The target is a PqqD family protein from Gammaproteobacteria, or possibly one domain of it. The site spans its β-strands, including a strand edge open to backbone pairing, and a largely hydrophobic patch where that strand meets a helix.

Target sequence: MSGYKIGEQLLLQRVADETVILDPVSGNYFTLDAIGTRMVELLRELKTVDAAVVVLAQEYAALPSNIEADMRALLDQMVQSGLVAKTAS

The starting design is a helical minibinder of 93 residues: NPVDALEEGLSYEEKKVVKIAAIKEMLGELLAMKPEKRKEFAKEIRRKYYEAKGEPPPSPGHLYNLNEMLEGLPLEEIKKLHELAERLLKEQN

Modelled complex:
């Protein structure tokens, strides 16, 4: 039931199919590979993991349940790093 | 680790200070790189990290924390990466 909100402080720069993230509050730098980049972009555009998974299932040869697990794992890593907040749904 | 300090002629604390300073400078240089060079440098940090650990890279969709990865490398690798950052900045001009 929890949602995710990407921190508004973050500076995200897409280069080709990957992303560099600067968190100016912490001074930390992160990168996302191609699939992580796509997951974060879709979350920002579509607002929910469920909606993003529908699109990702069309783009990748994987089961929607596996895509959802991977996306939530990435977002949970981002929460642990201070980049994303869990929201009440 | 006192053993590491003896092997390189610096104390453990001295190595830590030198490494942190080099990392801070490299991250400032990363910010000054053009996007293509920034991506290249970030990928080299990731490659060096997993080579040094002797571990396979993580599955796709992993969040890479560059600061933590640099802090996890020995000083010798940090010096090599710092030289790479300087070269990439020089090449973009």
């Amino acid at each position: 039931m929890s949602g995710y909100k990407i921190g508004e402080q973050l500076l995200l720069q897409r280069v080709a199919d990957e992303t560099v993230i600067l968190d100016p509050v912490s001074g930390n730098y992160f990168t996302l590979d191609a699939i992580g980049t796509r997951m974060v972009e879709l979350l920002r555009e579509l607002k929910t993991v469920d909606a993003a998974v529908v699109v990702l299932a069309q783009e990748y040869a994987a089961l929607p349940s596996n895509i959802e697990a991977d996306m939530r794992a990435l977002l949970d890593q981002m929460v642990q790093s201070g980049l994303v907040a869990k929201t009440a749904s | 680790n006192p053993v590491d300090a003896l092997e390189e002629g610096l104390s453990y604390e001295e190595k830590k200070v030198v490494k942190i300073a080099a990392i801070k400078e490299m991250l400032g240089e990363l910010l000054a790189m053009k996007p293509e060079k920034r991506k290249e440098f970030a990928k080299e940090i990731r490659r060096k990290y997993y080579e040094a650990k002797g571990e396979p890279p993580p599955s796709p969709g992993h969040l890479y924390n560059l600061n933590e990865m640099l802090e996890g490398l020995p000083l010798e690798e940090i010096k090599k990466l710092h030289e790479l950052a300087e070269r990439l900045l020089k090449e973009q001009n």

All structures here are predictions, and the effects on binding are computed from them rather than measured. Each trial makes one or more swaps in the template, meaning the best design so far, and is compared with it.

The first trial is Arg46Lys in the binder's third helix, where the arginine forms a salt bridge with target Glu18 and a hydrogen bond to Thr31. Predicted binding is improved, and Lys46 enters the template. Lysine keeps the Thr31 bond but loses the salt bridge, and binder Leu63 loses a backbone hydrogen bond to target Gln77, so the contacts don't explain the gain.

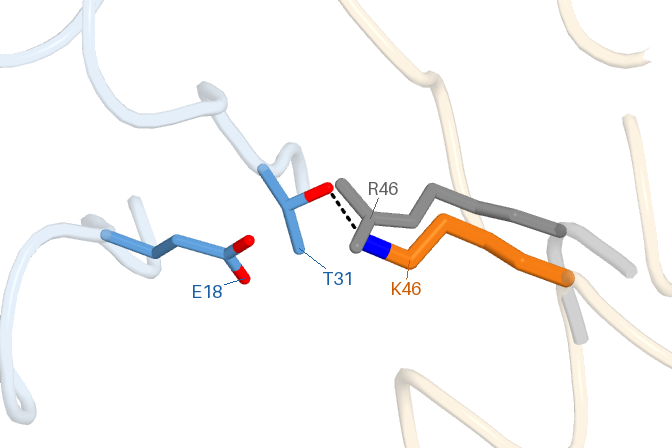
Arg46Lys, with the old side chain in gray, the new one in orange and target Glu18 and Thr31 in blue. Only one of the repeated predictions is pictured each time, with dashes for its possible hydrogen bonds; the description keeps to bonds found in a majority of the models.

Leu27Met changes a second-helix residue that rests against target Tyr29. Predicted binding is essentially unchanged, so leucine stays. Methionine lies against the same ring, suggesting that either hydrophobic side chain can cover it.

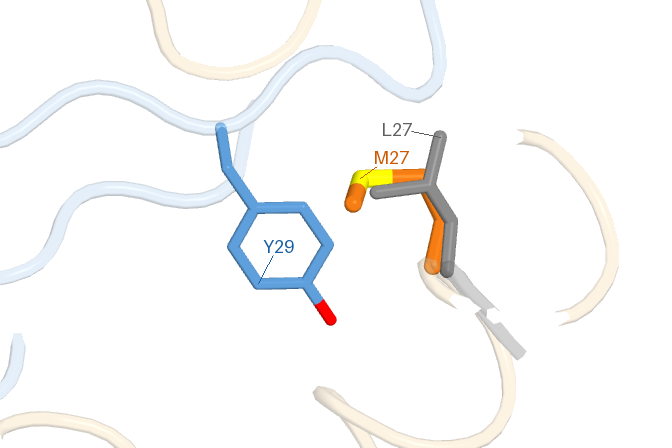
Leu27Met beside target Tyr29.

Gly61Ala/Asn65Asp alters the loop before the fourth helix, where Gly61 makes a backbone hydrogen bond to target Asp33 and Asn65 leans on target Phe30. Computed binding goes down sharply. Ala61 loses that bond, although binder His62 now bonds to Asp33, and Asp65 still meets Phe30. Either lost glycine flexibility or the added charge could be responsible.

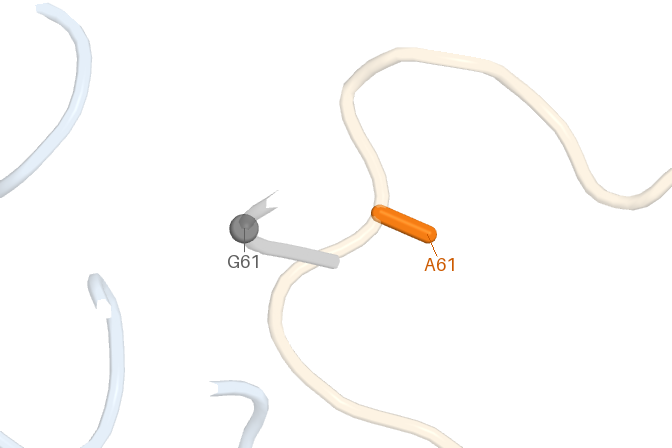
Gly61Ala, with the previous binder superimposed on the new pose.

Next is Asn67Asp in the fourth helix. The asparagine hydrogen-bonds to target Asn28 and to the backbones of Gly27 and Tyr29. Predicted binding is reduced. Aspartate still touches Asn28 but retains only the hydrogen bond to Tyr29, probably because a carboxylate cannot replace the amide as a donor.

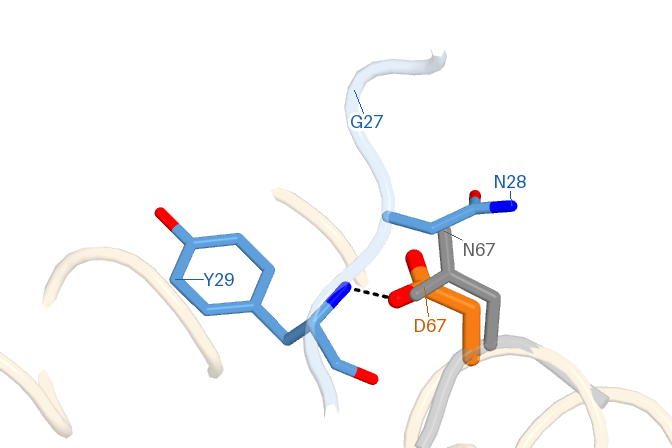
Asn67Asp with target Gly27, Asn28 and Tyr29.

Pro60Gly replaces a loop proline that only grazes target Asp33 and Ile35. Computed binding goes down, even though binder His62 gains hydrogen bonds to Asp33 and binder Lys46 forms a salt bridge with target Glu18. Glycine makes little contact itself, so the proline's value may lie in shaping the loop.

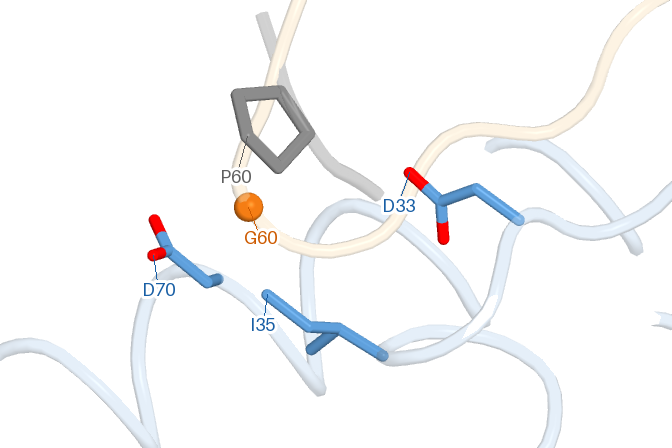
Pro60Gly near target Asp33, Ile35 and Asp70.

Pro60Ser puts a small polar residue at the same lightly touching position. Again predicted binding is reduced. Serine just brushes target Asp70, binder His62 replaces Gly61 in bonding to target Asp33, and binder Asn67 loses its hydrogen bond to target Asn28. Both results fit a loop that benefits from proline's restricted backbone.

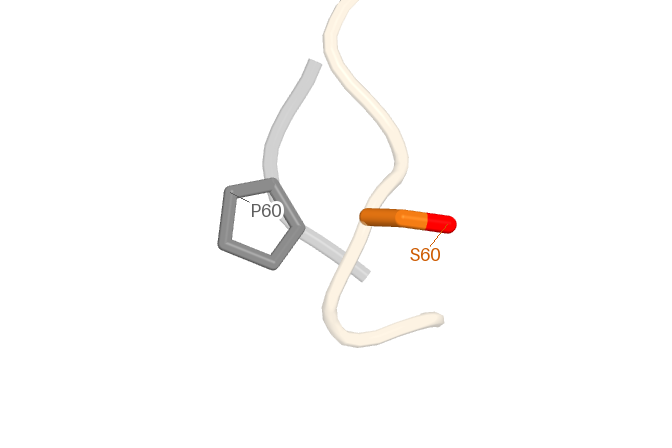
Pro60Ser, with the earlier binder overlaid on the new pose.

Pro35Ala/Arg38Met changes the third helix, where Pro35 sits against target Gln13, and Arg38 hydrogen-bonds to Gln13 and contacts Val20. Computed binding goes up, and both swaps join Lys46 in the template. Ala35 now meets target Val15, while Met38 keeps the Val20 contact. In the second helix, Leu31 settles onto Gln13 and Val20, and Gly28 gains a backbone hydrogen bond to target Tyr29 as binder Leu30 leaves that ring. The helices seem to seat better on this rather nonpolar surface, though this trial cannot divide the credit.

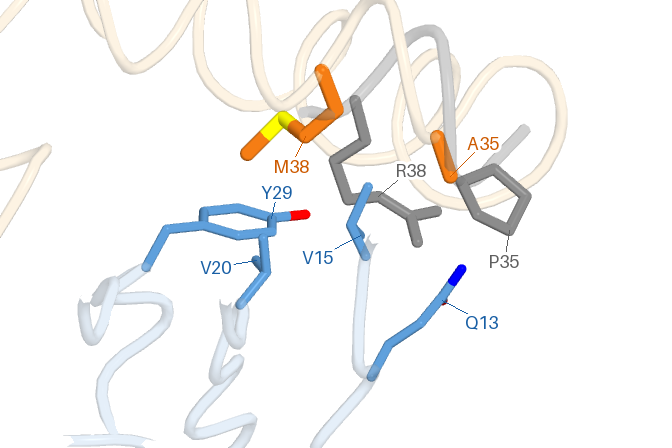
Pro35Ala/Arg38Met with target Gln13, Val15, Val20 and Tyr29.

Ala42Thr enlarges a third-helix residue that scarcely reaches target Thr31. Predicted binding holds about level, and alanine is retained. Threonine does contact Thr31, while binder Lys39 shifts its packing from target Glu18 to Ala16, apparently with no net benefit.

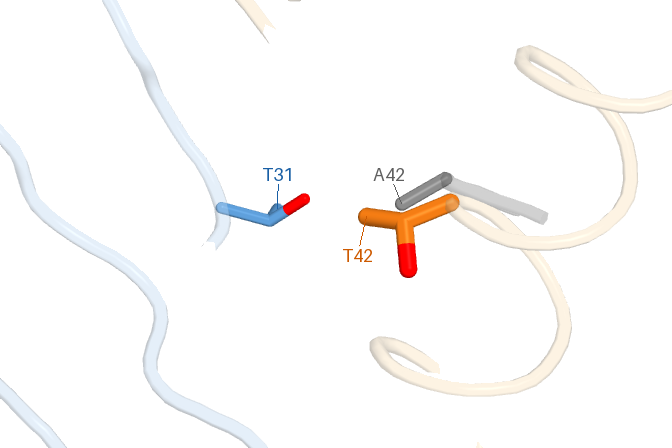
Ala42Thr next to target Thr31.

Leu27Gln/Pro60Val replaces the leucine on target Tyr29 and the proline near target Asp33 and Ile35. The result is a large reduction in predicted binding. Gln27 hardly touches Tyr29, binder Gly28 loses its bond to that residue, and binder Leu31 leaves target Gln13 and Val20. Poorer hydrophobic cover is a plausible cause, but other replacements of Pro60 are costly alone, so both swaps may contribute.

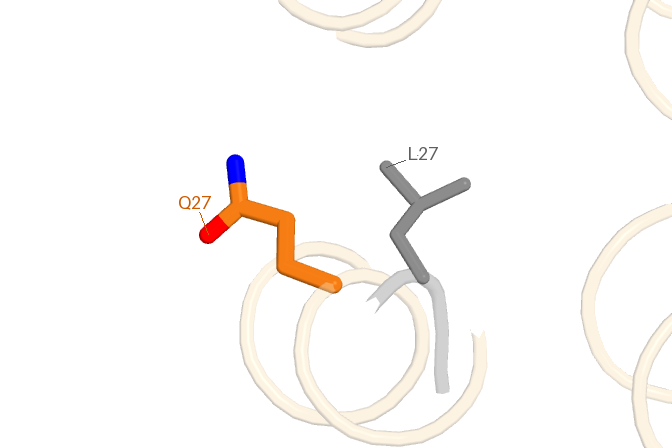
Leu27Gln, with the previous binder aligned to the new pose.

Ala35Pro restores the original proline where alanine touches target Val15, leaving Met38 in place. Computed binding goes down. Proline also reaches Val15, but the contacts that binder Gly28 and Leu31 had gained disappear. This isolates a contribution from Ala35, perhaps because proline's ring constrains how the neighboring helices sit on the target.

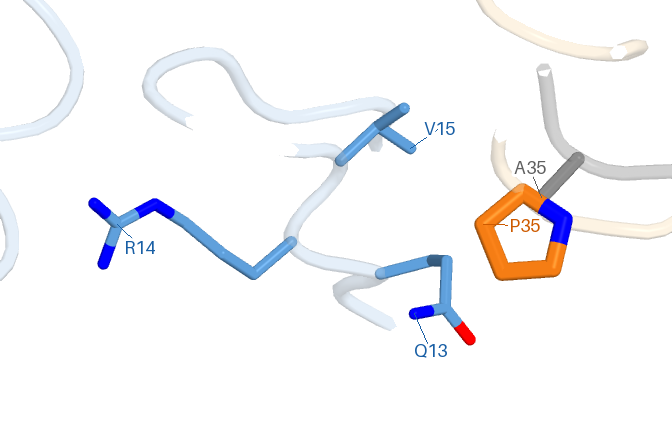
Ala35Pro beside target Gln13, Arg14 and Val15.

Leu63Ile concerns the loop residue nestled among target Phe30, Gln77, Met78 and Leu83. There is no appreciable change in predicted binding, and the template keeps leucine. Isoleucine picks up target Leu32 and Leu74 while giving up Leu83 and the backbone bond to Gln77, which looks like an even trade.

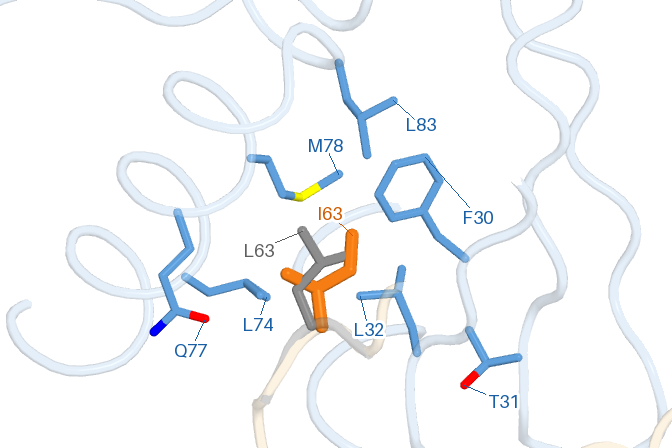
Leu63Ile among target Phe30, Leu32, Leu74, Gln77, Met78 and Leu83.

In Glu36Ile/Asn65Met, the third-helix glutamate being replaced skims target Val15 and Ala16, and the loop asparagine rests on target Phe30. Predicted binding is greatly reduced. Ile36 remains peripheral, while Met65 touches both Phe30 and target Asn28. The contacts offer no clear explanation, and neither swap is tested alone.

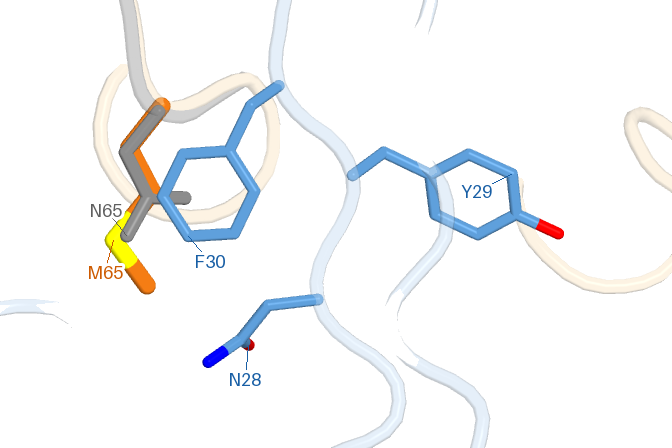
Asn65Met with target Asn28, Tyr29 and Phe30.

Ala42Ser adds a hydroxyl to the alanine at the fringe of target Thr31. Computed binding stays about the same, and the swap is not kept. Serine is just as marginal a contact, so this position appears indifferent among the small residues tried.

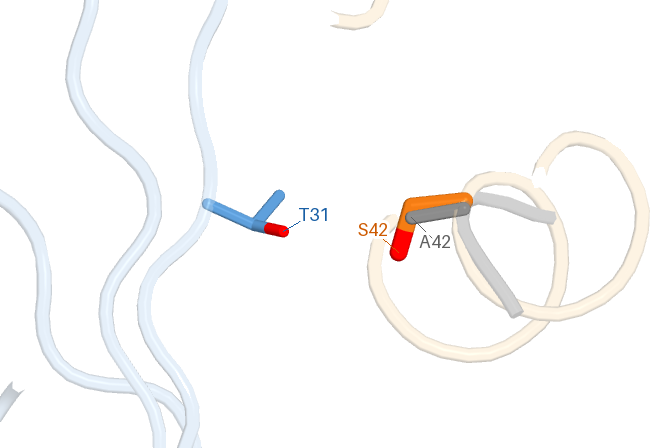
Ala42Ser near target Thr31.

Leu66Glu puts a charge in the fourth helix, where leucine pairs its backbone with target Tyr29 and lies across Tyr29 and Thr31. Predicted binding is reduced. Glutamate preserves those contacts and adds a hydrogen bond to Thr31, but binder Lys46 stops packing there. Partly burying a carboxylate likely costs more than the new bond returns.

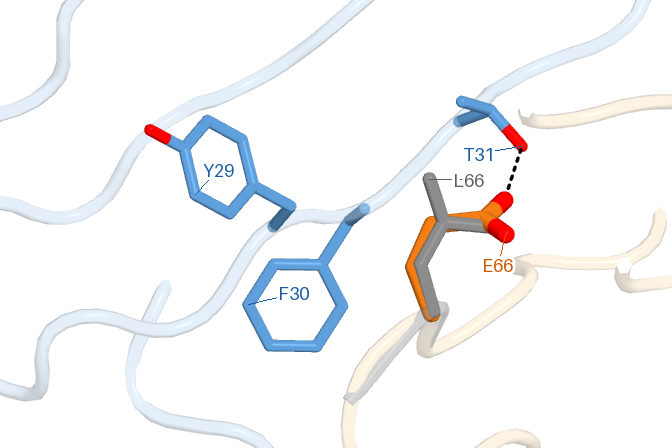
Leu66Glu against target Tyr29, Phe30 and Thr31.

Leu27Met/Leu63Phe changes both the leucine on target Tyr29 and the one in the patch around target Phe30 and Met78. Predicted binding is effectively unchanged, so the template stands. Met27 stays on Tyr29, and Phe63 extends to target Leu32, Leu74 and Ser81, but binder Gly61 loses its bond to target Asp33. The patch seems to accept a larger side chain without rewarding it.

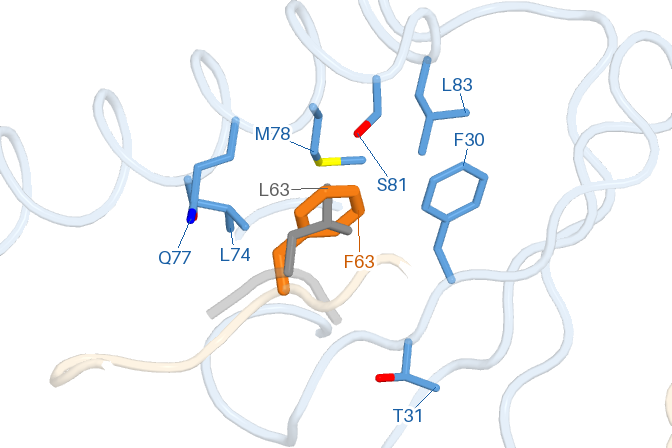
Leu63Phe among target Phe30, Leu74, Gln77, Met78, Ser81 and Leu83.

Ala35Pro/His62Tyr replaces the alanine on target Val15 and a loop histidine lying loosely by target Asp33, Gln77 and their neighbors. Computed binding goes down. Tyr62 rests against Gln77, but binder Gly28 and Leu31 lose the same contacts as with Ala35Pro alone. The proline may therefore be enough to account for the loss.

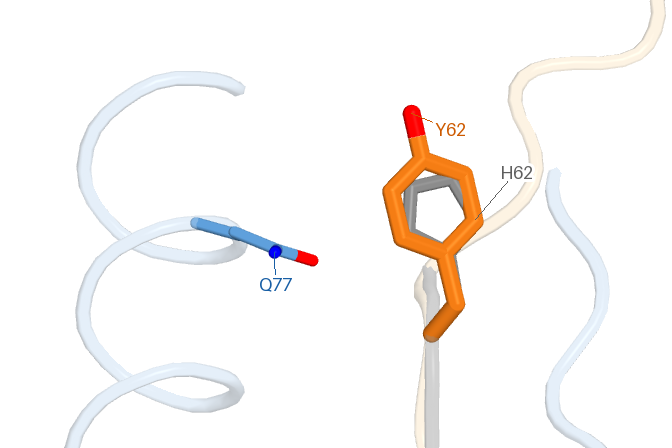
His62Tyr beside target Gln77.

Leu31Arg/Ala35Arg introduces long, charged side chains where leucine covers target Gln13 and Val20 and alanine meets Val15. Predicted binding is about unchanged, and neither swap is adopted. Arg31 contacts target Val20 and Tyr29 and makes a backbone hydrogen bond to Gln13, while Arg35 lies along Gln13 and Val15. Their aliphatic stems probably supply the packing, which suggests that position 35 need not be small.

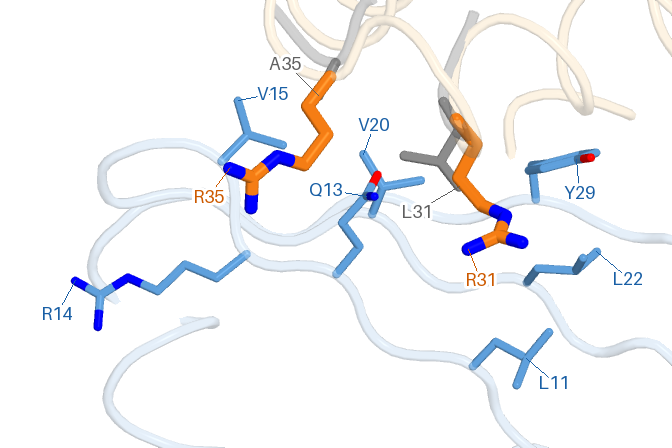
Leu31Arg/Ala35Arg with target residues including Gln13, Val15, Val20 and Tyr29.

Leu31Ile/Leu66Ile moves the side-chain branch in the leucine on target Gln13 and Val20 and in the one on target Tyr29 and Thr31. This reduces predicted binding. Both isoleucines keep those partners, and Ile31 adds Tyr29 and a backbone bond to Gln13. The contacts don't account for the drop, though β-branching may suit these helices less well.

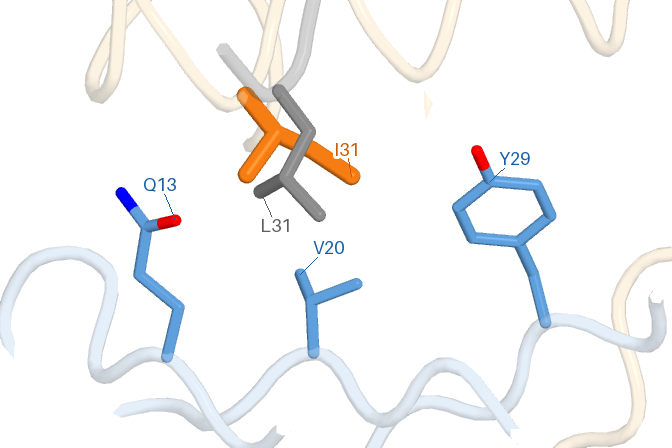
Leu31Ile against target Gln13, Val20 and Tyr29.

Met38Trp/Asn65Ile replaces the methionine on target Val20 and the asparagine on target Phe30. Computed binding goes down. Tryptophan spreads onto target Tyr29 and Thr31, and Ile65 stays on Phe30, but binder Gly61 and Leu63 lose their backbone bonds to target Asp33 and Gln77. Either the bulky ring or the branched loop residue could be displacing the loop.

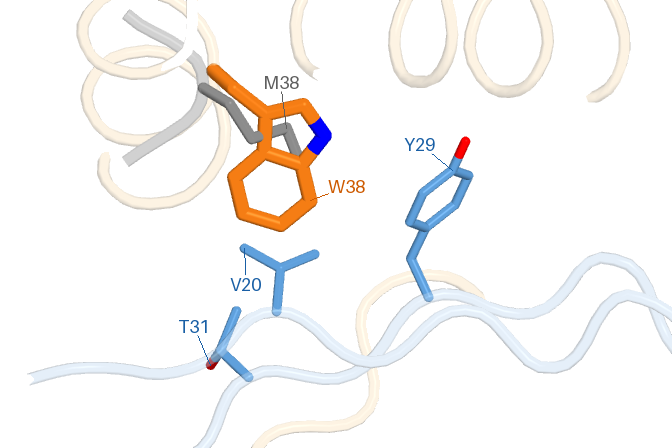
Met38Trp with target Val20, Tyr29 and Thr31.

The best design overall carries Pro35Ala/Arg38Met/Arg46Lys, with a confidently modelled interface and predicted binding greatly improved over the start. Its sequence is: NPVDALEEGLSYEEKKVVKIAAIKEMLGELLAMKAEKMKEFAKEIKRKYYEAKGEPPPSPGHLYNLNEMLEGLPLEEIKKLHELAERLLKEQN

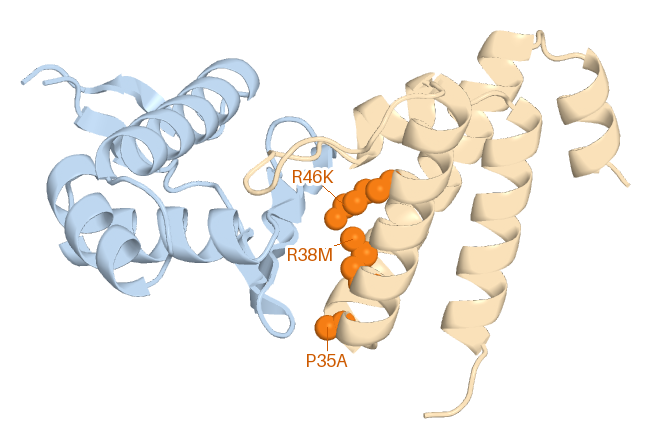
The final complex, with the target in pale blue, the binder in pale orange and the side chains of Pro35Ala/Arg38Met/Arg46Lys as orange spheres.

The predictions favor a binder that pairs with the target's strand edge, through the backbones of binder Tyr64 and Leu66 against target Thr31 and Tyr29. Around that pairing, they favor an amide at binder position 67, leucine at 66, and a hydrophobic residue at 63 for the patch by target Phe30 and Met78, where leucine, isoleucine and phenylalanine all serve.

Across the strand faces, the preferred binder has leucine or methionine at 27 on target Tyr29, with Leu31, Ala35 and Met38 covering target Gln13, Val15 and Val20. Arginines at 31 and 35 are tolerated together, lysine is preferred to arginine at 46, and alanine, serine or threonine will do at 42.

The predictions argue against proline at 35, acidic residues at 66 or 67, and replacing Pro60. Gly61 and Asn65 are also safest left alone, although that evidence comes only from paired swaps. Added contacts are a poor guide here: every variant that gains a backbone pairing between binder His62 and target Asp33 has lower predicted binding, so preserving the loop's shape appears to matter more.